# Sequence edits in a nanobody against the ABM domain-containing protein from *Limnohabitans*

Target, the ABM domain-containing protein from *Limnohabitans*: MHLYTRSVHVKNDASISAAIRFATEVCAYVNKTYSTKMRFGIEAFGHAKVHWFMDFDSVDQSLAMHQKMLLDHDFQSLLGKGKDLWVEGSLKDRLVRMVP

Starting nanobody, numbered sequentially along the chain: DVQLVESGGGLVQPGGSLRLSCAASGDTSGLLMMGWYRQAPGKQRELVATITVSRSTNYADSVKGRFTISRDNAKNTVYLQMNSLRPEDTAVYYCNAGEFRLFTPGKEYWGQGTLVTVSS

Every structure and every effect on binding described here was computed by a structure prediction model that scored the interface; none was measured.

## F103->W

The edit replaced F103, in CDR3. In the starting design, the first parent sequence, its ring lay against R6, V26, M38, M69, F75 and L79 of the target, and its backbone hydrogen-bonded to target Q76. The variant came out behind in the prediction, so the parent sequence was kept, as it was whenever a variant fell behind. W103 held all the old contacts and added target W52, but F100 lost D93 and L102 lost H66. The larger ring probably filled the site at its neighbours' expense.

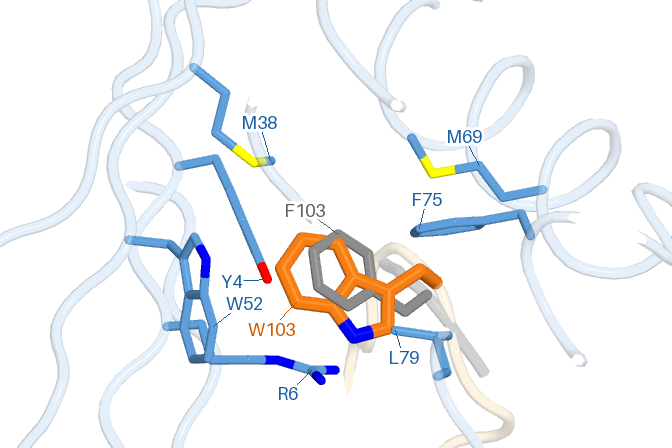
Close-up of F103->W, with the old side chain in gray, the new one in orange and target residues, including R6, W52, M69 and F75, in blue. Throughout, dashed lines are the polar contacts of just the one model drawn; the text counts only contacts that most of the models share.

## R101->G

R101, also in CDR3, packed against L91 and D93 of the target, and its backbone hydrogen-bonded to target H66. Replacing it with G removed the whole side chain. The edit was predicted to strengthen binding, and G101 was carried forward in the parent sequence. G101 itself made only slight contact with H66, while M33 gained contacts with target H66 and Q67, and L32 moved from L95 to L63. Losing a long side chain probably let the neighbouring loops settle closer; the charge attraction available between R101 and D93 was evidently not decisive.

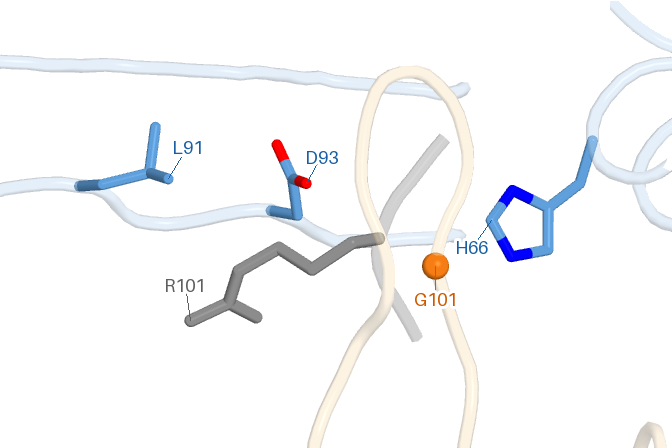
Close-up of R101->G, with target residues H66, L91 and D93.

## M33->I

M33, in CDR1, packed against H66 and Q67 of the target. The edit exchanged its long, flexible side chain for a branched one. It was expected to hurt binding. I33 kept both contacts, and G101 even gained a backbone hydrogen bond to target H66. The contacts therefore do not explain the loss; the change of side-chain shape is the only plain candidate.

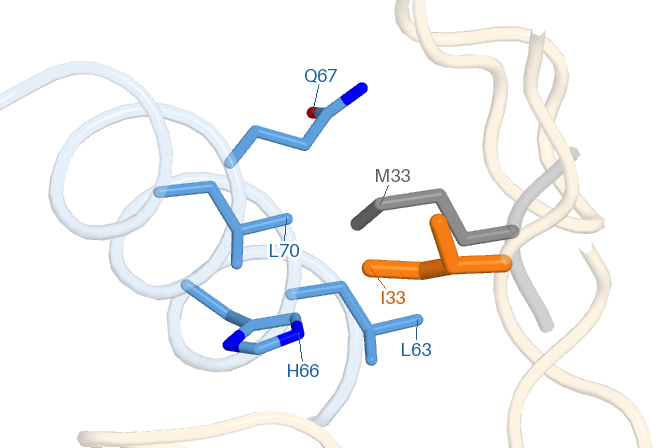
Close-up of M33->I, with target residues L63, H66, Q67 and L70.

## I51->Y

I51, in CDR2, made only marginal contact with target Q67. The edit put a large, polar-tipped aromatic residue in its place. A large predicted loss followed. The model did not place Y51 with confidence, so no new contacts can be described. The added bulk was probably hard to accommodate.

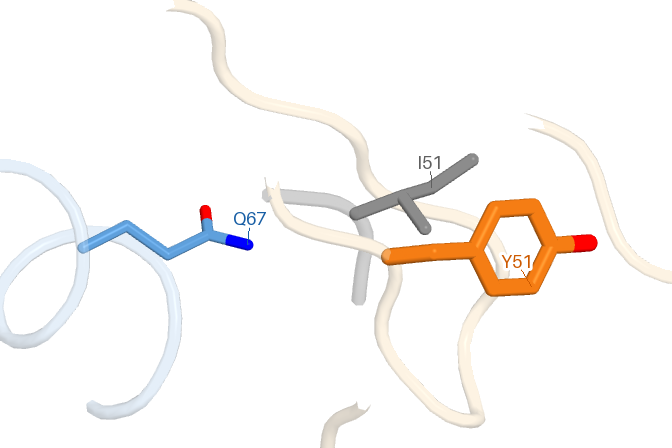
Close-up of I51->Y, with target residue Q67.

## T50->V

T50, in CDR2, hydrogen-bonded through its side chain to target Q67. V is close to T in size but has no hydroxyl group. The edit was predicted to be strongly damaging. V50 kept only a glancing contact with Q67. M33 gained L63 and two CDR3 backbone hydrogen bonds formed, to target H66 and D93, yet these did not compensate. Since size hardly changed, the lost hydrogen bond is the likeliest reason.

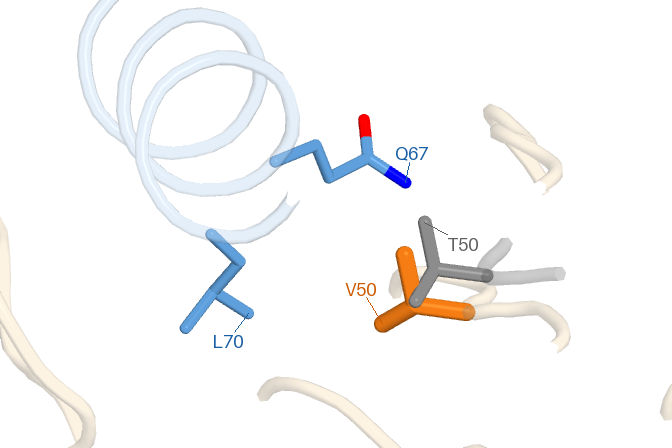
Close-up of T50->V, with target residues Q67 and L70.

## Y59->T

Y59, near the end of CDR2, only grazed target L71. The edit swapped its aromatic ring for a small polar side chain. Binding was predicted to weaken. T59 grazed L71 just as Y59 had, but nearby S56 lost its side-chain hydrogen bond to target Q67. That indirect loss may account for the result.

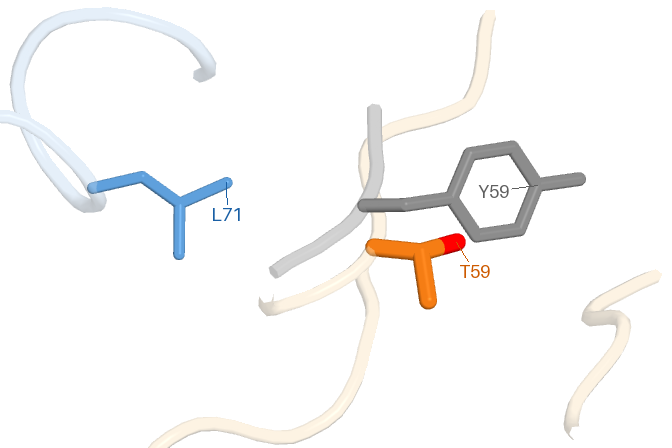
Close-up of Y59->T, with target residue L71.

## S56->T

S56, in CDR2, hydrogen-bonded to target Q67 through both its backbone and its side chain. The edit kept the hydroxyl group and added a methyl group. The variant came out far behind the parent sequence in the prediction. T56 had no reliable placement, so the fate of its hydrogen bonds is unknown. Because the polar group was retained, the extra size is the more likely problem.

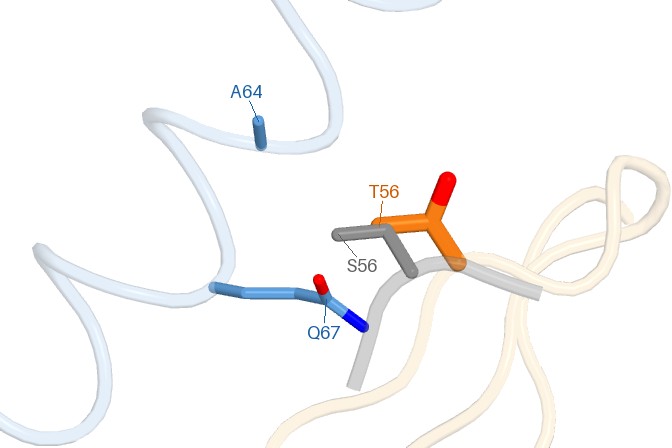
Close-up of S56->T, with target residues A64 and Q67.

## L32->I/F100->Y

Two edits were made together. L32, in CDR1, packed against target L63; F100, in CDR3, packed against target Y4 and L95. The pair was expected to hurt binding badly. I32 moved to target V59, while Y100 gained S62, L63, D93 and R94, with a side-chain hydrogen bond to S62. Elsewhere, the side-chain hydrogen bonds from S56 to Q67 and from T104 to R6 disappeared. Those losses may have outweighed the gains, but the two edits cannot be separated.

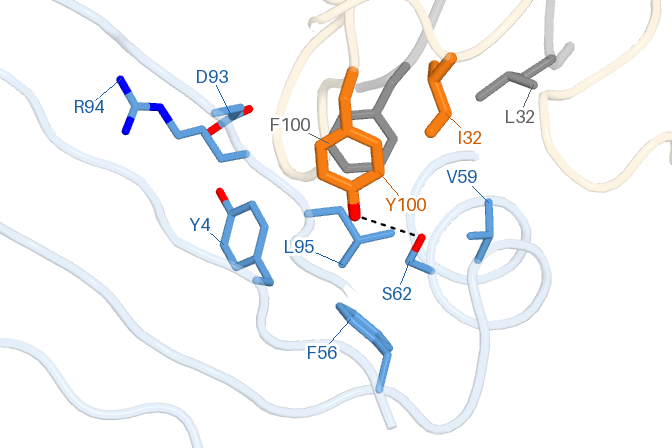
Close-up of L32->I/F100->Y, with target residues including Y4, V59, S62, D93 and L95.

## P105->F

P105, near the end of CDR3, packed against target L70. The edit introduced a much larger aromatic side chain. It was predicted to be highly damaging. F105 kept L70 and added H66, and M33 gained L63, while F103 lost its contact with Y4. More contact at the edited position thus came with weaker predicted binding; excess bulk is a possible reason, though the contacts do not show it directly.

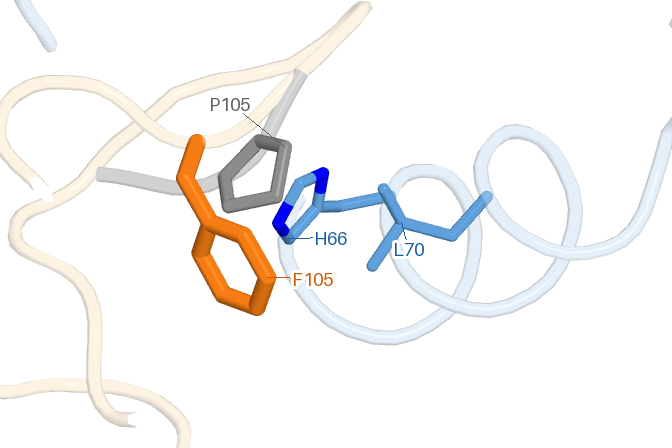
Close-up of P105->F, with target residues H66 and L70.

## I51->Y/N58->L

This variant combined the Y at position 51 with a second CDR2 edit. I51 touched target Q67 only marginally, whereas N58 packed against target Q67 and L71. A large loss was again predicted. Y51 also made only marginal contact with Q67, L58 kept both contacts of N58, and S54 gained target D60. As I51->Y alone had fared similarly, the bulk of Y51 probably contributed; the effect of N58->L remained hidden.

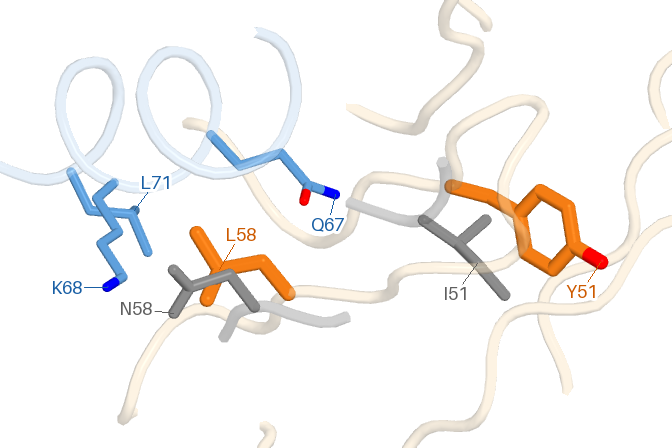
Close-up of I51->Y/N58->L, with target residues Q67, K68 and L71.

## G101->R/T104->S

One edit restored the R of the starting design; the other shortened T104, whose side chain hydrogen-bonded to target R6. G101 touched only target H66, and lightly. The variant fell far behind in the prediction. R101 recovered L91, D93 and the backbone hydrogen bond to H66, and D27 formed a salt bridge with target K92. However, S104 lost the bond to R6, M33 lost H66 and Q67, and the whole binding pose shifted. The bulk of R101 may have driven the shift, but S104 could have contributed.

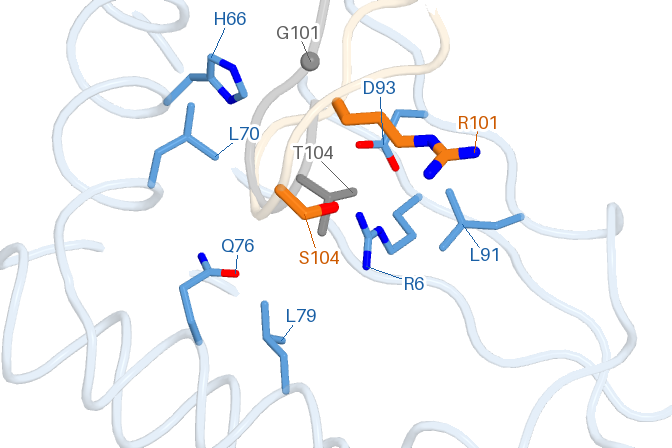
Close-up of G101->R/T104->S, with target residues including R6, H66, L91 and D93.

## L32->F/P105->T

L32 packed against target L63 and P105 against target L70. The edits enlarged the first side chain and made the second polar. Together they were predicted to weaken binding greatly. F32 kept L63 and added H66, but T105 exchanged its contact with L70 for a hydrogen bond to H66, and T104 lost its hydrogen bond to R6. Giving up nonpolar contact with L70 may have been costly, though F32 could equally be responsible.

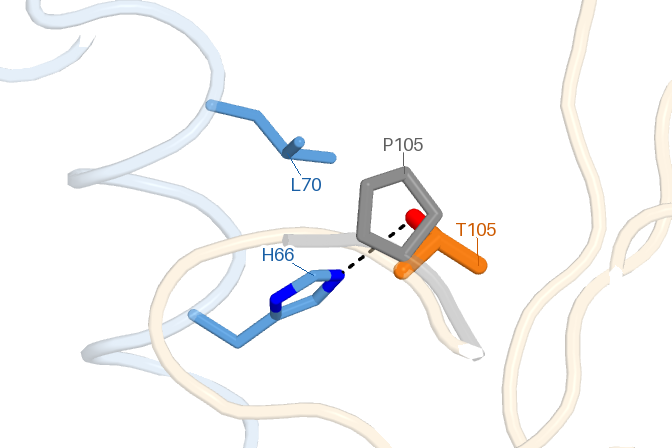
Close-up of P105->T, with target residues H66 and L70.

## N58->L/Y59->E

Two neighbouring CDR2 residues were changed. N58 packed against target Q67 and L71, and Y59 grazed L71. The edits made the first side chain nonpolar and the second acidic. A predicted gain resulted, and both edits joined G101 in the parent sequence. L58 and E59 touched the same target residues as before, so the contacts do not explain the gain. Nonpolar L58 probably suits L71 better than N58 did, but the pair was not separated.

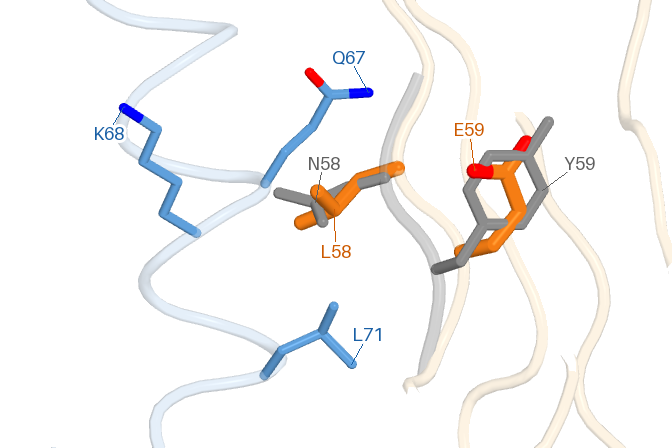
Close-up of N58->L/Y59->E, with target residues Q67, K68 and L71.

## L102->Y

L102, in CDR3, packed against Y4, F56, M65, H66 and M69 of the target, and its backbone hydrogen-bonded to H66. The edit introduced a larger aromatic side chain with a hydroxyl group. It was expected to hurt binding severely. Y102 could not be placed confidently, so its contacts are unknown. A bigger, more polar side chain probably suits this mostly nonpolar surrounding poorly.

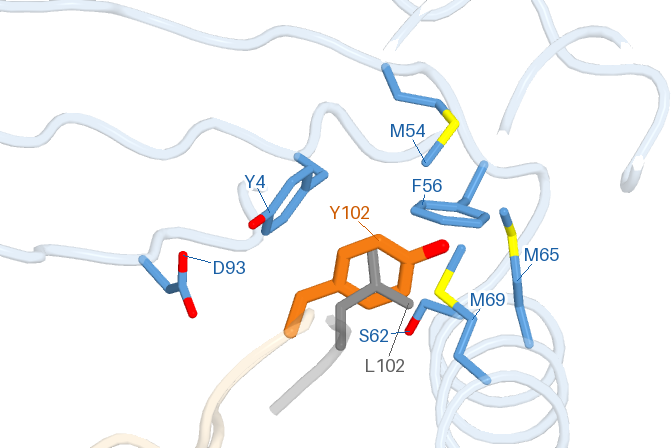
Close-up of L102->Y, with target residues including Y4, F56, M65 and M69.

## G101->Q/T104->Q

G101 still touched target H66 only lightly, and T104 hydrogen-bonded to target R6. Both became Q, longer but uncharged. The variant was predicted to be strongly disadvantageous. Q101 packed against D93 and gained a backbone hydrogen bond to H66, Q104 kept a hydrogen bond to R6, and F100 traded R94 for L63. Added length at one or both positions is a plausible cause, since the bond to R6 survived.

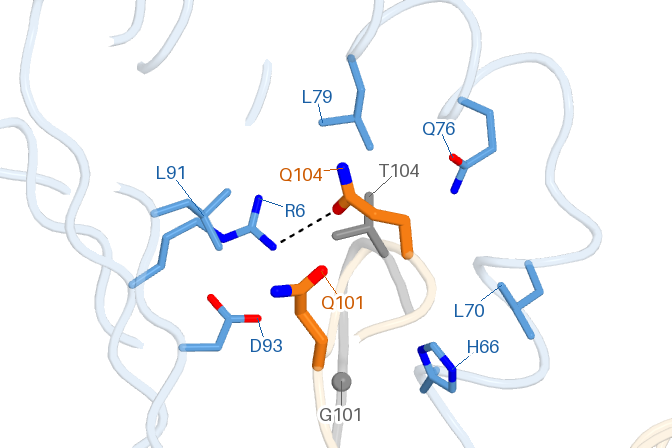
Close-up of G101->Q/T104->Q, with target residues including R6, H66, Q76 and D93.

## P105->A

P105 packed against target L70, and the edit cut its side chain down to a methyl group. The prediction showed a loss, smaller than that for P105->F. A105 only skimmed H66 and L70, and T104 lost its hydrogen bond to R6. The reduced nonpolar surface probably weakened the contact with L70.

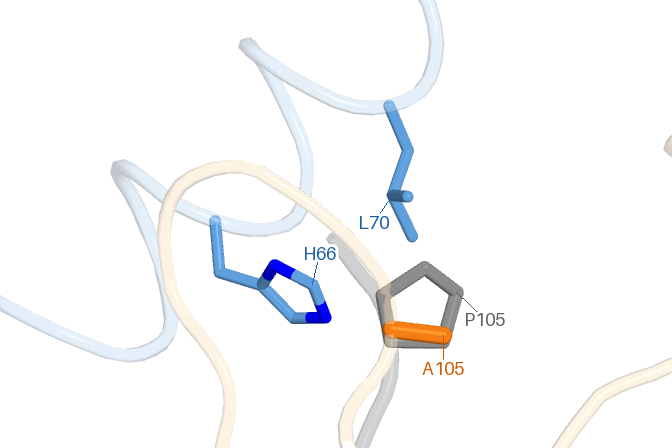
Close-up of P105->A, with target residues H66 and L70.

## L32->V/F103->N

L32 packed against target L63. F103 packed against Y4, R6, V26, M38, M69, F75 and L79 of the target, with its backbone hydrogen-bonded to Q76. The edits shortened the first side chain and replaced the second with a small polar one. Binding was predicted to weaken greatly. V32 kept L63, but N103 packed only against M69 and F75, with a side-chain hydrogen bond to R6 and its backbone bonded to H66 instead of Q76. Loss of the large nonpolar ring is the likely main cause, although V32 may have contributed.

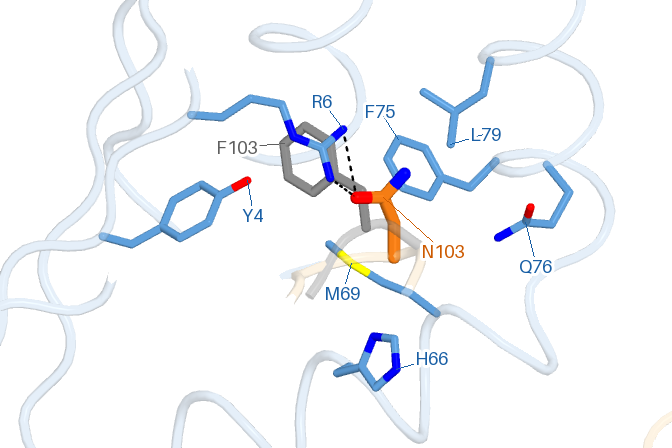
Close-up of F103->N, with target residues including Y4, R6, M69, F75 and Q76.

## P105->L

P105 packed against target L70, and the edit replaced its compact ring with a longer, flexible nonpolar side chain. The variant was far behind the parent sequence in the prediction. L105 packed against H66 rather than L70, T52 lost Q67, L102 lost its packing on H66, and F103 lost Y4. Nonpolar character alone was evidently not enough; the different size and shape probably disturbed the surrounding contacts.

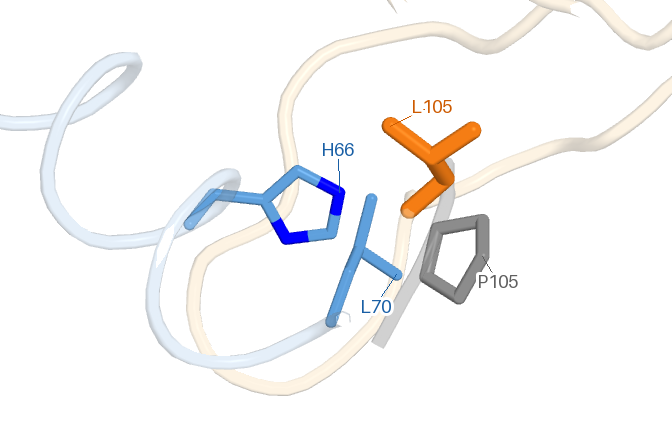
Close-up of P105->L, with target residues H66 and L70.

## Final sequence

The overall best design was the parent sequence carrying R101->G and N58->L/Y59->E. It was predicted to bind far better than the starting nanobody, with moderate confidence in its interface.

Final nanobody: DVQLVESGGGLVQPGGSLRLSCAASGDTSGLLMMGWYRQAPGKQRELVATITVSRSTLEADSVKGRFTISRDNAKNTVYLQMNSLRPEDTAVYYCNAGEFGLFTPGKEYWGQGTLVTVSS

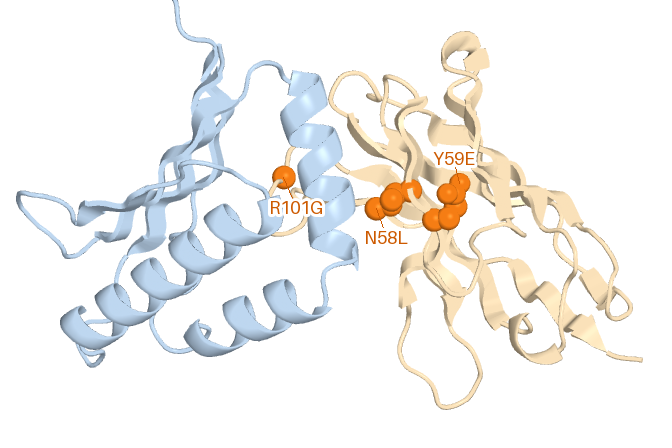
The whole final complex, with the target in pale blue, the binder in pale orange and the side chains that differ from the start as orange spheres.

## What this target wants from a binder

The predictions favor a nonpolar CDR3 core. F103 fills a largely nonpolar site, where W was too much and N, tested alongside L32->V, apparently too little. L102 should stay a nonpolar side chain of moderate size. At position 105, P was favored over A, F and L, and over T in a paired variant; its compact, rigid ring may be what matters.

Position 101 favors G. Removing R helped on its own, while R and Q fared badly when T104 changed too. T104 is best left able to hydrogen-bond to target R6, though its own effect was never isolated.

In CDR2, the predictions favor small hydroxyl side chains at T50 and S56, facing target Q67, and no large aromatic at I51. L58 with E59 was favored as a pair; T59 alone was not.

In CDR1, M33 was favored over I. L32 and F100 also contact the target, but they were changed only in combinations, so their individual needs remain open. Above all, extra contacts did not guarantee better predicted binding: the predictions favor side chains that fit without disturbing their neighbours.